# Changes to a minibinder against nitroreductase

The target was a nitroreductase from an unclassified Chloroflexota bacterium.

Target sequence: MKDSPRFPFILWRAISRLNRWMLSRYGSKSKAANKVLVLTTIGRKSGQPRSTPLQYEEVEGVYYVASARGTKADWYRNLVACPKVNVQVGDKHFSAVANPITDSGQIADFLELRLMRHPRFMSAMLRLEGLPPRYSRIDLEKFAERLAVVALPQECN

Starting binder: GPTIAELFANPDHFLAYADKAKEVVEEIREEYGSEMADRVAEGIRREMRRQARKGIYGEDDDDE

Modelled complex:
């Protein structure tokens, strides 16, 4: 019987095969076809602009982004220190005063919006993040406590 | 070229990778058995989570 010491080798080969397949199929034709914006914050240590691509949702002119690390993400900490940020969404460029949202009920509502708009993708992501297949709203709110959301309203002139 | 994390920012690419991974895991099941296939599937899911977090949530931990 072949023993289990081969696992790391088999795993590495599987991941390498998947990555090579993905790059060969999508690597030269990649587009930011879905809901990615570029958020530019001011680095709290360097004072230099820092740009981060983030998936987003838009509701009535307000753009929402999330941190899977809650308040610990560098881009989140940067915007807490300097809330005036720049946003690029497609061809649009605008300034926003970032508005952090830490209420778990509101964050769970955001997650449900994402589930409604992208059901297969968001279900897969929540499973990867550890939610059970049939989570309750209470489970979702508990998970939301680990996240942070930031509202990015487009500034008016 | 693009990184895997950059490709995962597109939900269709992420789902295609997940679907392809199912095929690879089943080939491993046929060759090495169910215990090895389940371990590999978990390893792939951990790697997908790591890459998706970089590409979706900007979880690139540098100094700022």
């Amino acid at each position: 019987m072949k023993d289990s010491p081969r696992f790391p080798f088999i795993l590495w080969r599987a991941i390498s095969r998947l990555n090579r397949w993905m790059l060969s199929r999508y690597g030269s034709k990649s587009k930011a076809a879905n809901k990615v914006l570029v958020l530019t914050t001011i680095g709290r240590k360097s004072g230099q602009p820092r740009s981060t691509p983030l998936q987003y949702e838009e509701v009535e002119g307000v753009y929402y982004v999330a941190s899977a690390r809650g308040t610990k993400a560098d881009w989140y900490r940067n915007l807490v220190a300097c809330p005036k940020v720049n946003v690029q969404v497609g061809d649009k460029h605008f300034s926003a005063v970032a508005n952090p949202i830490t209420d778990s009920g509101q964050i769970a509502d955001f997650l449900e919006l994402r589930l409604m708009r992208h059901p297969r993708f968001m279900s897969a992501m929540l499973r990867l993040e550890g939610l059970p297949p049939r989570y309750s709203r209470i489970d979702l709110e508990k998970f939301a406590e680990r996240l942070a959301v930031v509202a990015l309203p487009q500034e008016c002139n | 070229g693009p990184t895997i994390a950059e490709l995962f920012a597109n939900p269709d690419h992420f789902l295609a990778y997940a679907d392809k991974a199912k095929e690879v895991v089943e080939e491993i099941r046929e060759e090495y058995g169910s215990e090895m296939a389940d371990r590999v599937a978990e390893g792939i899911r951990r790697e997908m989570r790591r890459q998706a977090r970089k590409g979706i949530y900007g979880e690139d931990d540098d100094d700022e």

All structures and effects on binding described here were computed, not measured.

## Ile56Ser

Introducing Ile56Ser in helix 3 was predicted to leave binding about the same. Isoleucine had rested against target Gln55, Phe121 and Met125, with a backbone hydrogen bond to Gln55. Serine lost that bond and only grazed Gln55 and Phe121, so the contacts did not explain the tolerance. The starting design remained the parent.

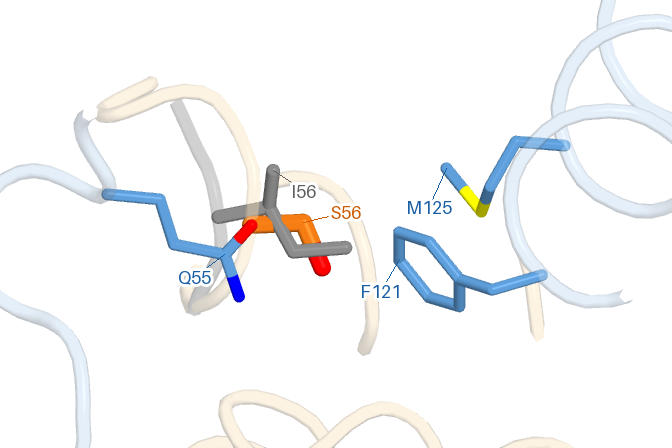
Ile56Ser, with the old side chain gray, the new one orange, and target Gln55, Phe121 and Met125 blue. Throughout, dashed lines are the polar contacts of just the one model drawn; the text counts only contacts that most of the models share.

## Pro11Met

Pro11Met in helix 2 was predicted to enhance affinity over the parent. Proline had touched only target Phe121, whereas methionine also reached His118. The longer, flexible side chain probably covered these rings more fully. The change was carried forward.

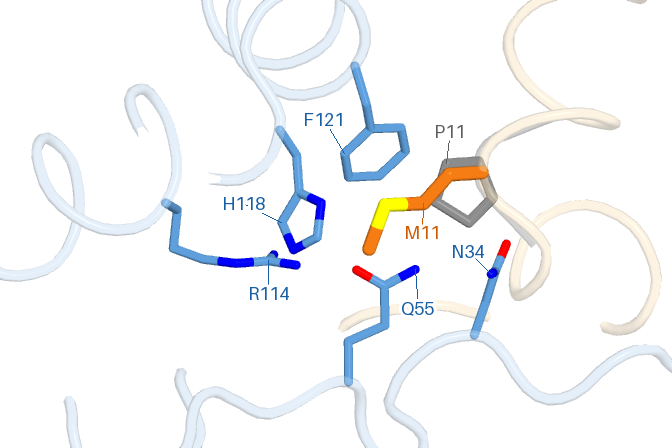
Pro11Met with target Arg114, His118 and Phe121.

## Met36Leu

Compared with the parent, the binder carrying Met36Leu showed little change in computed affinity. In helix 3, methionine had met target Phe7 and Ile10, while the shorter leucine kept only Phe7. Reaching Ile10 from here appeared dispensable. The parent was retained.

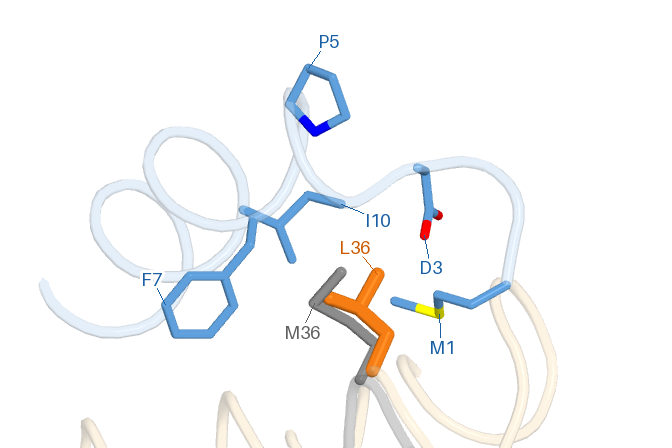
Met36Leu with target Pro5, Phe7 and Ile10.

## Gly58Thr

Where Gly58Thr was made, predicted affinity slipped. This loop glycine had lain lightly against target Thr52, Pro53, Leu54 and Trp75. Threonine pressed against Thr52 and Pro53, but binder Arg53 lost target Ala68, and binder Ile56 lost its backbone bond to target Gln55. A branched side chain may have displaced the end of helix 3. Glycine was kept.

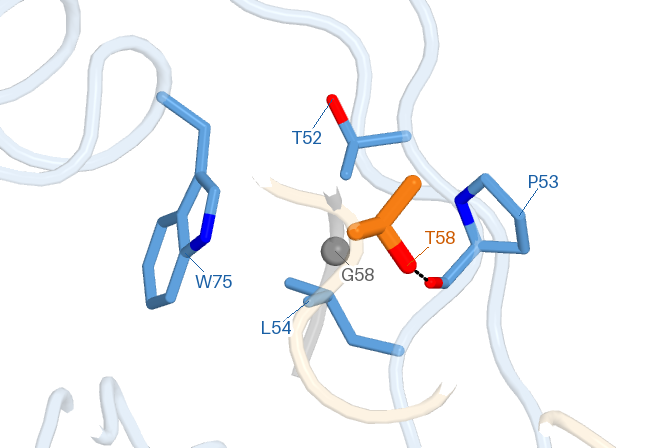
Gly58Thr with target Thr52, Pro53, Leu54 and Trp75.

## Lys20Tyr

The Lys20Tyr variant's modelled engagement remained steady. In helix 2, lysine had touched target Leu18 and Trp21 with its positive charge near target Arg17. Tyrosine kept the nonpolar contacts and hydrogen-bonded to Arg17. This seemingly better match brought no clear benefit and was not adopted.

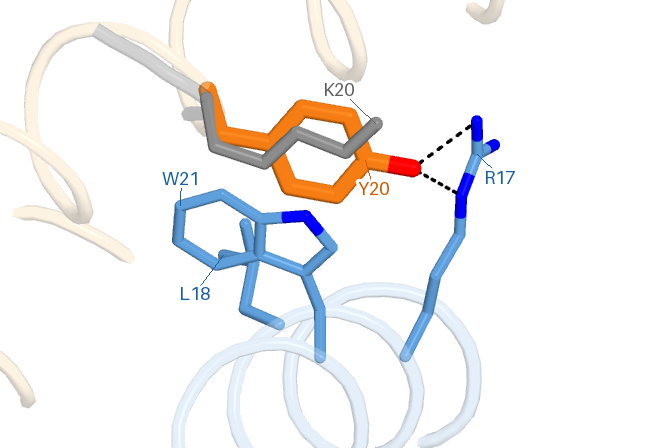
Lys20Tyr with target Arg17, Leu18 and Trp21.

## Tyr57Phe

Tyr57Phe stabilized the predicted complex. Both rings at this helix 3 position met target Ala66 and Ala68, and the backbone bond to target Trp75 persisted. Phenylalanine added target Met125, while binder Glu59 gained a hydrogen bond to the backbone of target Arg69. These largely nonpolar surroundings probably suited a ring without a hydroxyl. This variant became the parent.

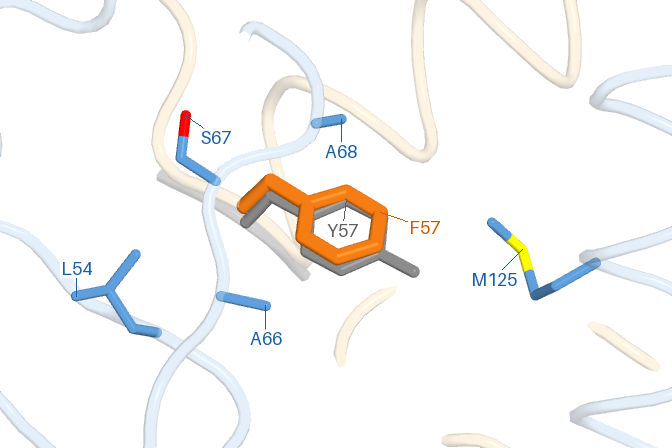
Tyr57Phe with target Ala66, Ser67, Ala68 and Met125.

## Asp19Gln/Glu47Tyr

Introducing Asp19Gln/Glu47Tyr was predicted to lower binding. In helix 2, the neutral glutamine gave up aspartate's salt bridge to target Arg120. In helix 3, tyrosine kept glutamate's contact with target Ile15 and added a hydrogen bond to target Asn19. Neither change was tested alone, so the loss could not be assigned. Both were dropped.

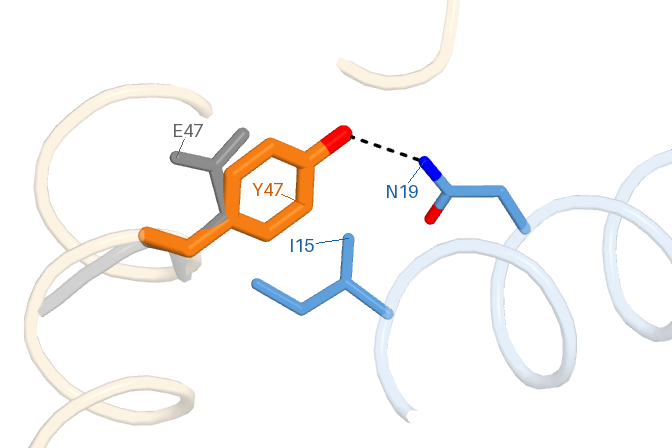
Glu47Tyr with target Ile15 and Asn19.

## Phe14Arg

Phe14Arg was predicted to reduce affinity sharply relative to the parent. The helix 2 phenylalanine had nestled among target Phe121, Ala124, Met125 and Leu128. Arginine only brushed Phe121, and binder Leu15 and Arg45 also lost contacts with this patch. A charged group was probably a poor fit for so hydrophobic a surface. Phenylalanine stayed.

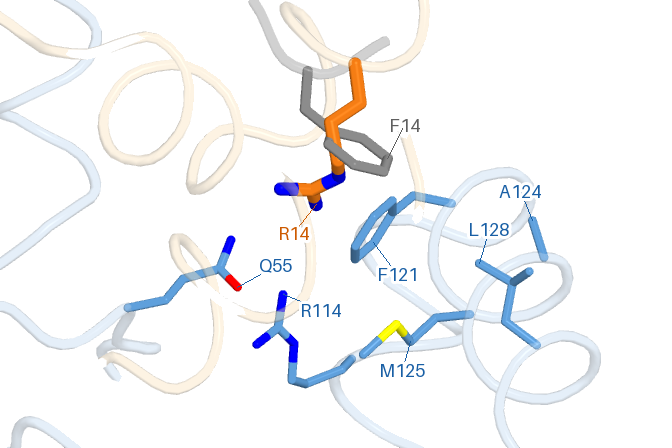
Phe14Arg with target Phe121, Ala124, Met125 and Leu128.

## Ala18Tyr

The binder carrying Ala18Tyr showed about the same computed affinity as the parent. Alanine in helix 2 had made no lasting contact, whereas tyrosine reached target Ala124. The added contact apparently mattered little, and the parent was retained.

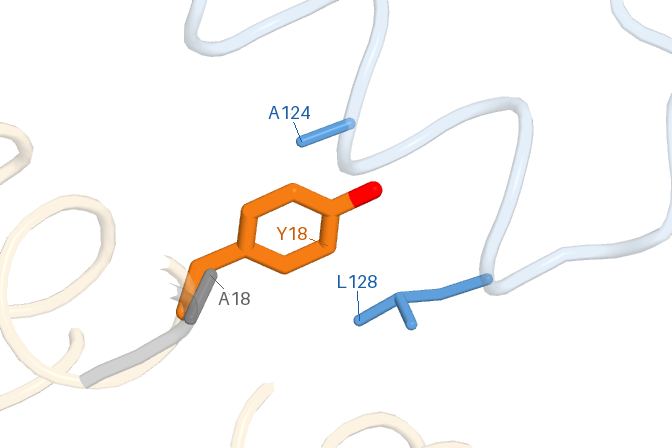
Ala18Tyr with target Ala124 and Leu128.

## Gly55Phe

Where Gly55Phe was made, predicted affinity fell steeply. The helix 3 glycine had scarcely met target Pro53. Phenylalanine leaned on that proline, and its backbone took over the hydrogen bond to target Gln55 from binder Ile56. Making room for the ring may have shifted this segment. The change was discarded.

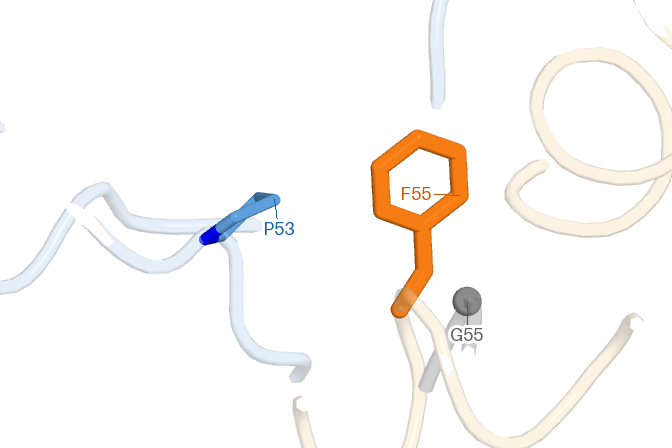
Gly55Phe with target Pro53.

## Asn10Met

The Asn10Met variant's modelled engagement faded. Asparagine, in the loop before helix 2, had touched target Ala33. Methionine found no stable partner, and binder Met11 lost target Lys35. The short polar residue may have helped position the start of the helix, and it was kept.

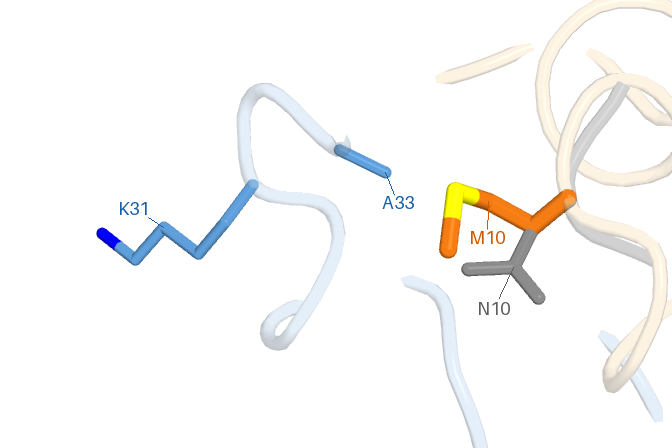
Asn10Met with target Lys31 and Ala33.

## His13Phe/Val24Gln

His13Phe/Val24Gln, both in helix 2, stabilized the predicted complex. Phenylalanine met target Met22 and Tyr26, as histidine had, and binder Phe8 now reached Met22 too. Glutamine kept valine's contact with target Ala14 but lost Arg17 and Leu18. A more hydrophobic ring may have suited Met22 and Tyr26, but neither change was isolated. The pair was carried forward.

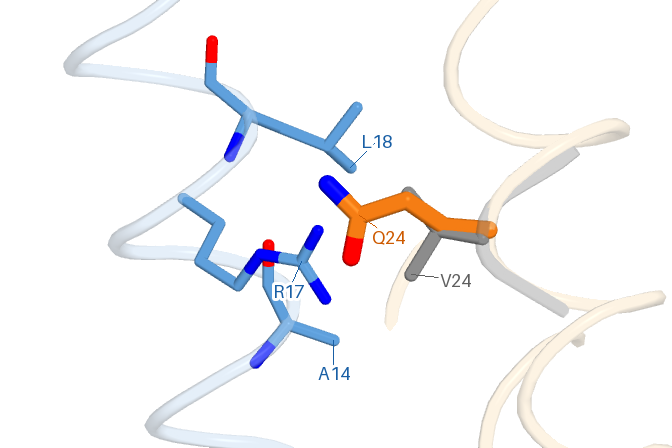
Val24Gln with target Ala14, Arg17 and Leu18.

## Gly55Tyr

Introducing Gly55Tyr was predicted to lower binding greatly. Tyrosine lay against target Pro53, which glycine had only skimmed. The backbone bond to target Gln55 again moved from binder Ile56 to position 55, and binder Phe57 lost target Ser67. This again suggested too little room for a ring, and glycine stayed.

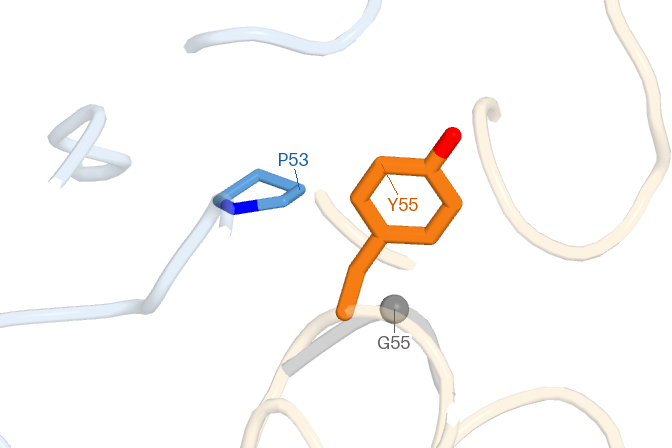
Gly55Tyr with target Pro53.

## Ile56Phe

Ile56Phe was predicted to reduce affinity far below the parent's. Phenylalanine kept isoleucine's contacts with target Gln55, Phe121 and Met125 but lost the backbone bond to Gln55. Serine had lost the same bond without penalty in an earlier parent, so excess bulk was the likelier cause. Isoleucine was retained.

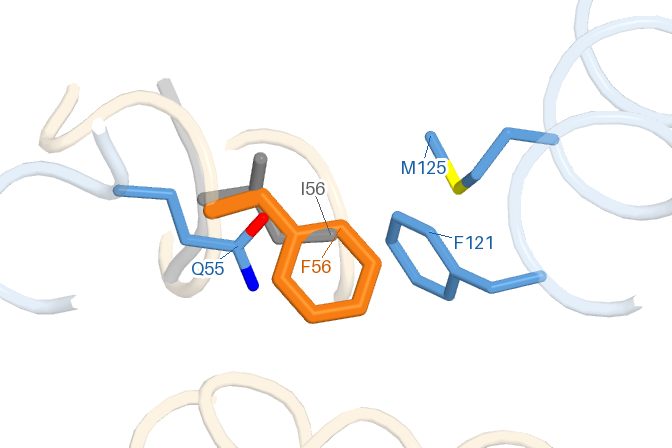
Ile56Phe with target Gln55, Phe121 and Met125.

## Val40Ile

Against the parent, the binder carrying Val40Ile showed essentially no change in computed affinity. In helix 3, isoleucine added target Ile10 to valine's contacts with Phe7 and Leu11. Binder Ile28 meanwhile lost Ile10, so the extra methyl group may simply have traded contacts. The change was not kept.

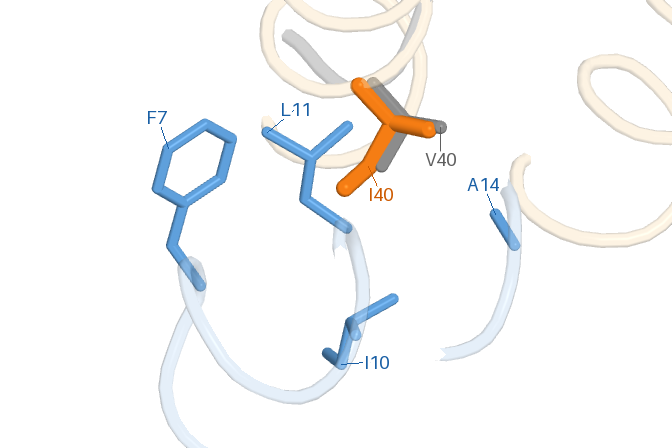
Val40Ile with target Phe7, Ile10 and Leu11.

## Met36Tyr

Where Met36Tyr was made, predicted affinity was preserved. Tyrosine kept target Ile10, exchanged Phe7 for Ser4, and hydrogen-bonded to the backbone of target Pro5. Binder Glu27 lost its salt bridge to target Arg17. As with leucine, the position seemed tolerant, and the parent stood.

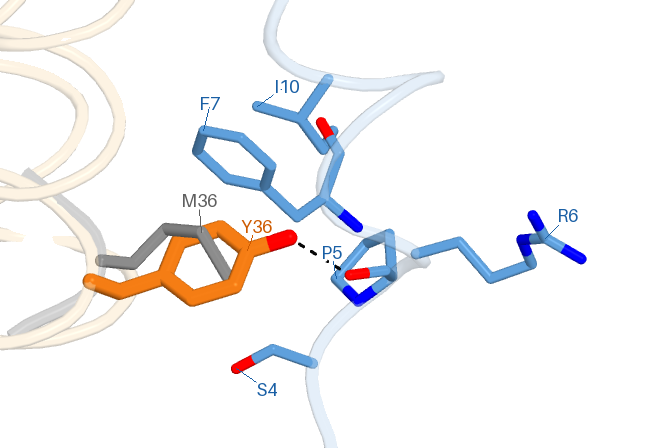
Met36Tyr with target Ser4, Pro5, Phe7 and Ile10.

## Arg53Glu

The Arg53Glu variant's modelled engagement weakened severely. Arginine in helix 3 had touched target Ala68 and formed a salt bridge with target Glu129. Glutamate lost both and placed a negative charge beside Glu129, probably turning attraction into repulsion. The change was discarded.

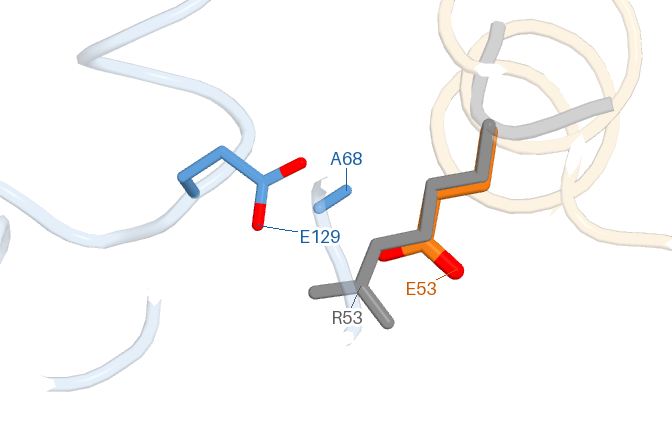
Arg53Glu with target Ala68 and Glu129.

## Arg53Met

Arg53Met destabilized the predicted complex. Methionine kept target Ala68 and added Arg69, but could not pair with target Glu129. The penalty was smaller than with glutamate, consistent with losing an attraction without adding a repulsion. Arginine stayed.

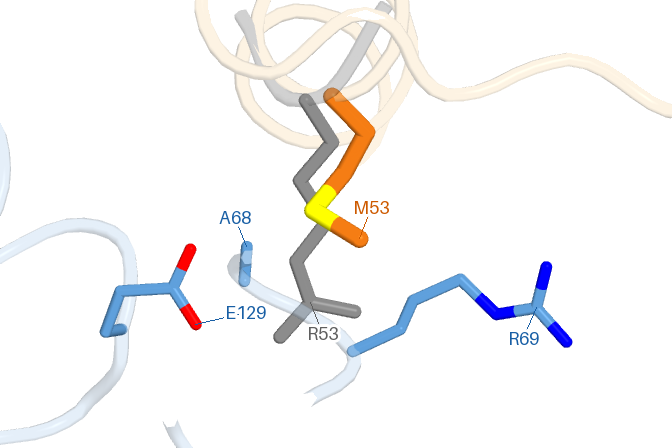
Arg53Met with target Ala68, Arg69 and Glu129.

## Phe14Trp/Gly55Trp

Introducing Phe14Trp/Gly55Trp was predicted to lower binding drastically. Binder Trp14 kept target Phe121, Met125 and Leu128 and added Ala124. Binder Trp55 settled against target Pro53 and took the backbone bond to target Gln55 from binder Ile56. This resembled the other rings at position 55, although a cost from Trp14 could not be excluded. Neither change was kept.

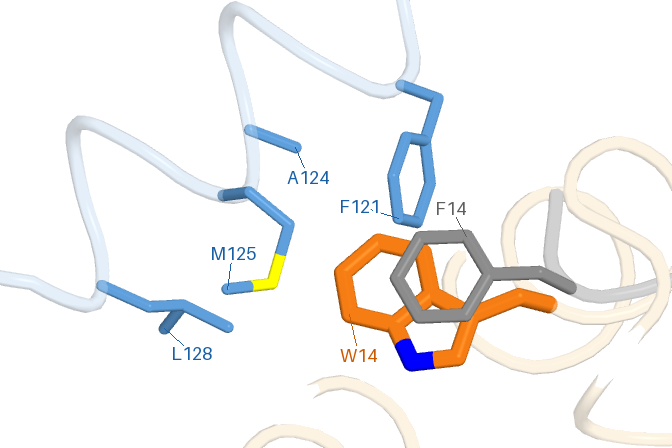
Phe14Trp with target Phe121, Ala124, Met125 and Leu128.

## Pro11Met/His13Phe/Val24Gln/Tyr57Phe

The best design overall carried Pro11Met/His13Phe/Val24Gln/Tyr57Phe. It was predicted to bind far better than the starting design, with a confidently modelled interface.

Final binder: GPTIAELFANMDFFLAYADKAKEQVEEIREEYGSEMADRVAEGIRREMRRQARKGIFGEDDDDE

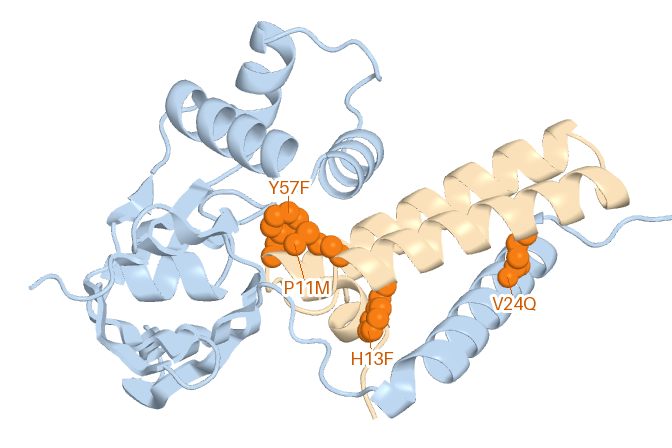
The final complex, with the target pale blue, the binder pale orange and the changed side chains as orange spheres.

## What the predictions favored

The predictions favored hydrophobic side chains against the target surface around Phe121 and Met125: methionine at binder position 11 and phenylalanine at 14 and 57. They also favored arginine at binder position 53, opposite target Glu129, and asparagine over methionine at 10. Binder Phe13, beside target Met22 and Tyr26, was supported only together with Gln24.

The changes to avoid were arginine at binder position 14, loss or reversal of the charge at 53, and the Asp19Gln/Glu47Tyr pair. Added bulk around the end of helix 3 was also disfavored: positions 55 and 58 did best as glycine, and 56 accepted isoleucine or serine but not phenylalanine. Binder positions 18, 20, 36 and 40 tolerated the changes tried, but new contacts there brought no predicted gain.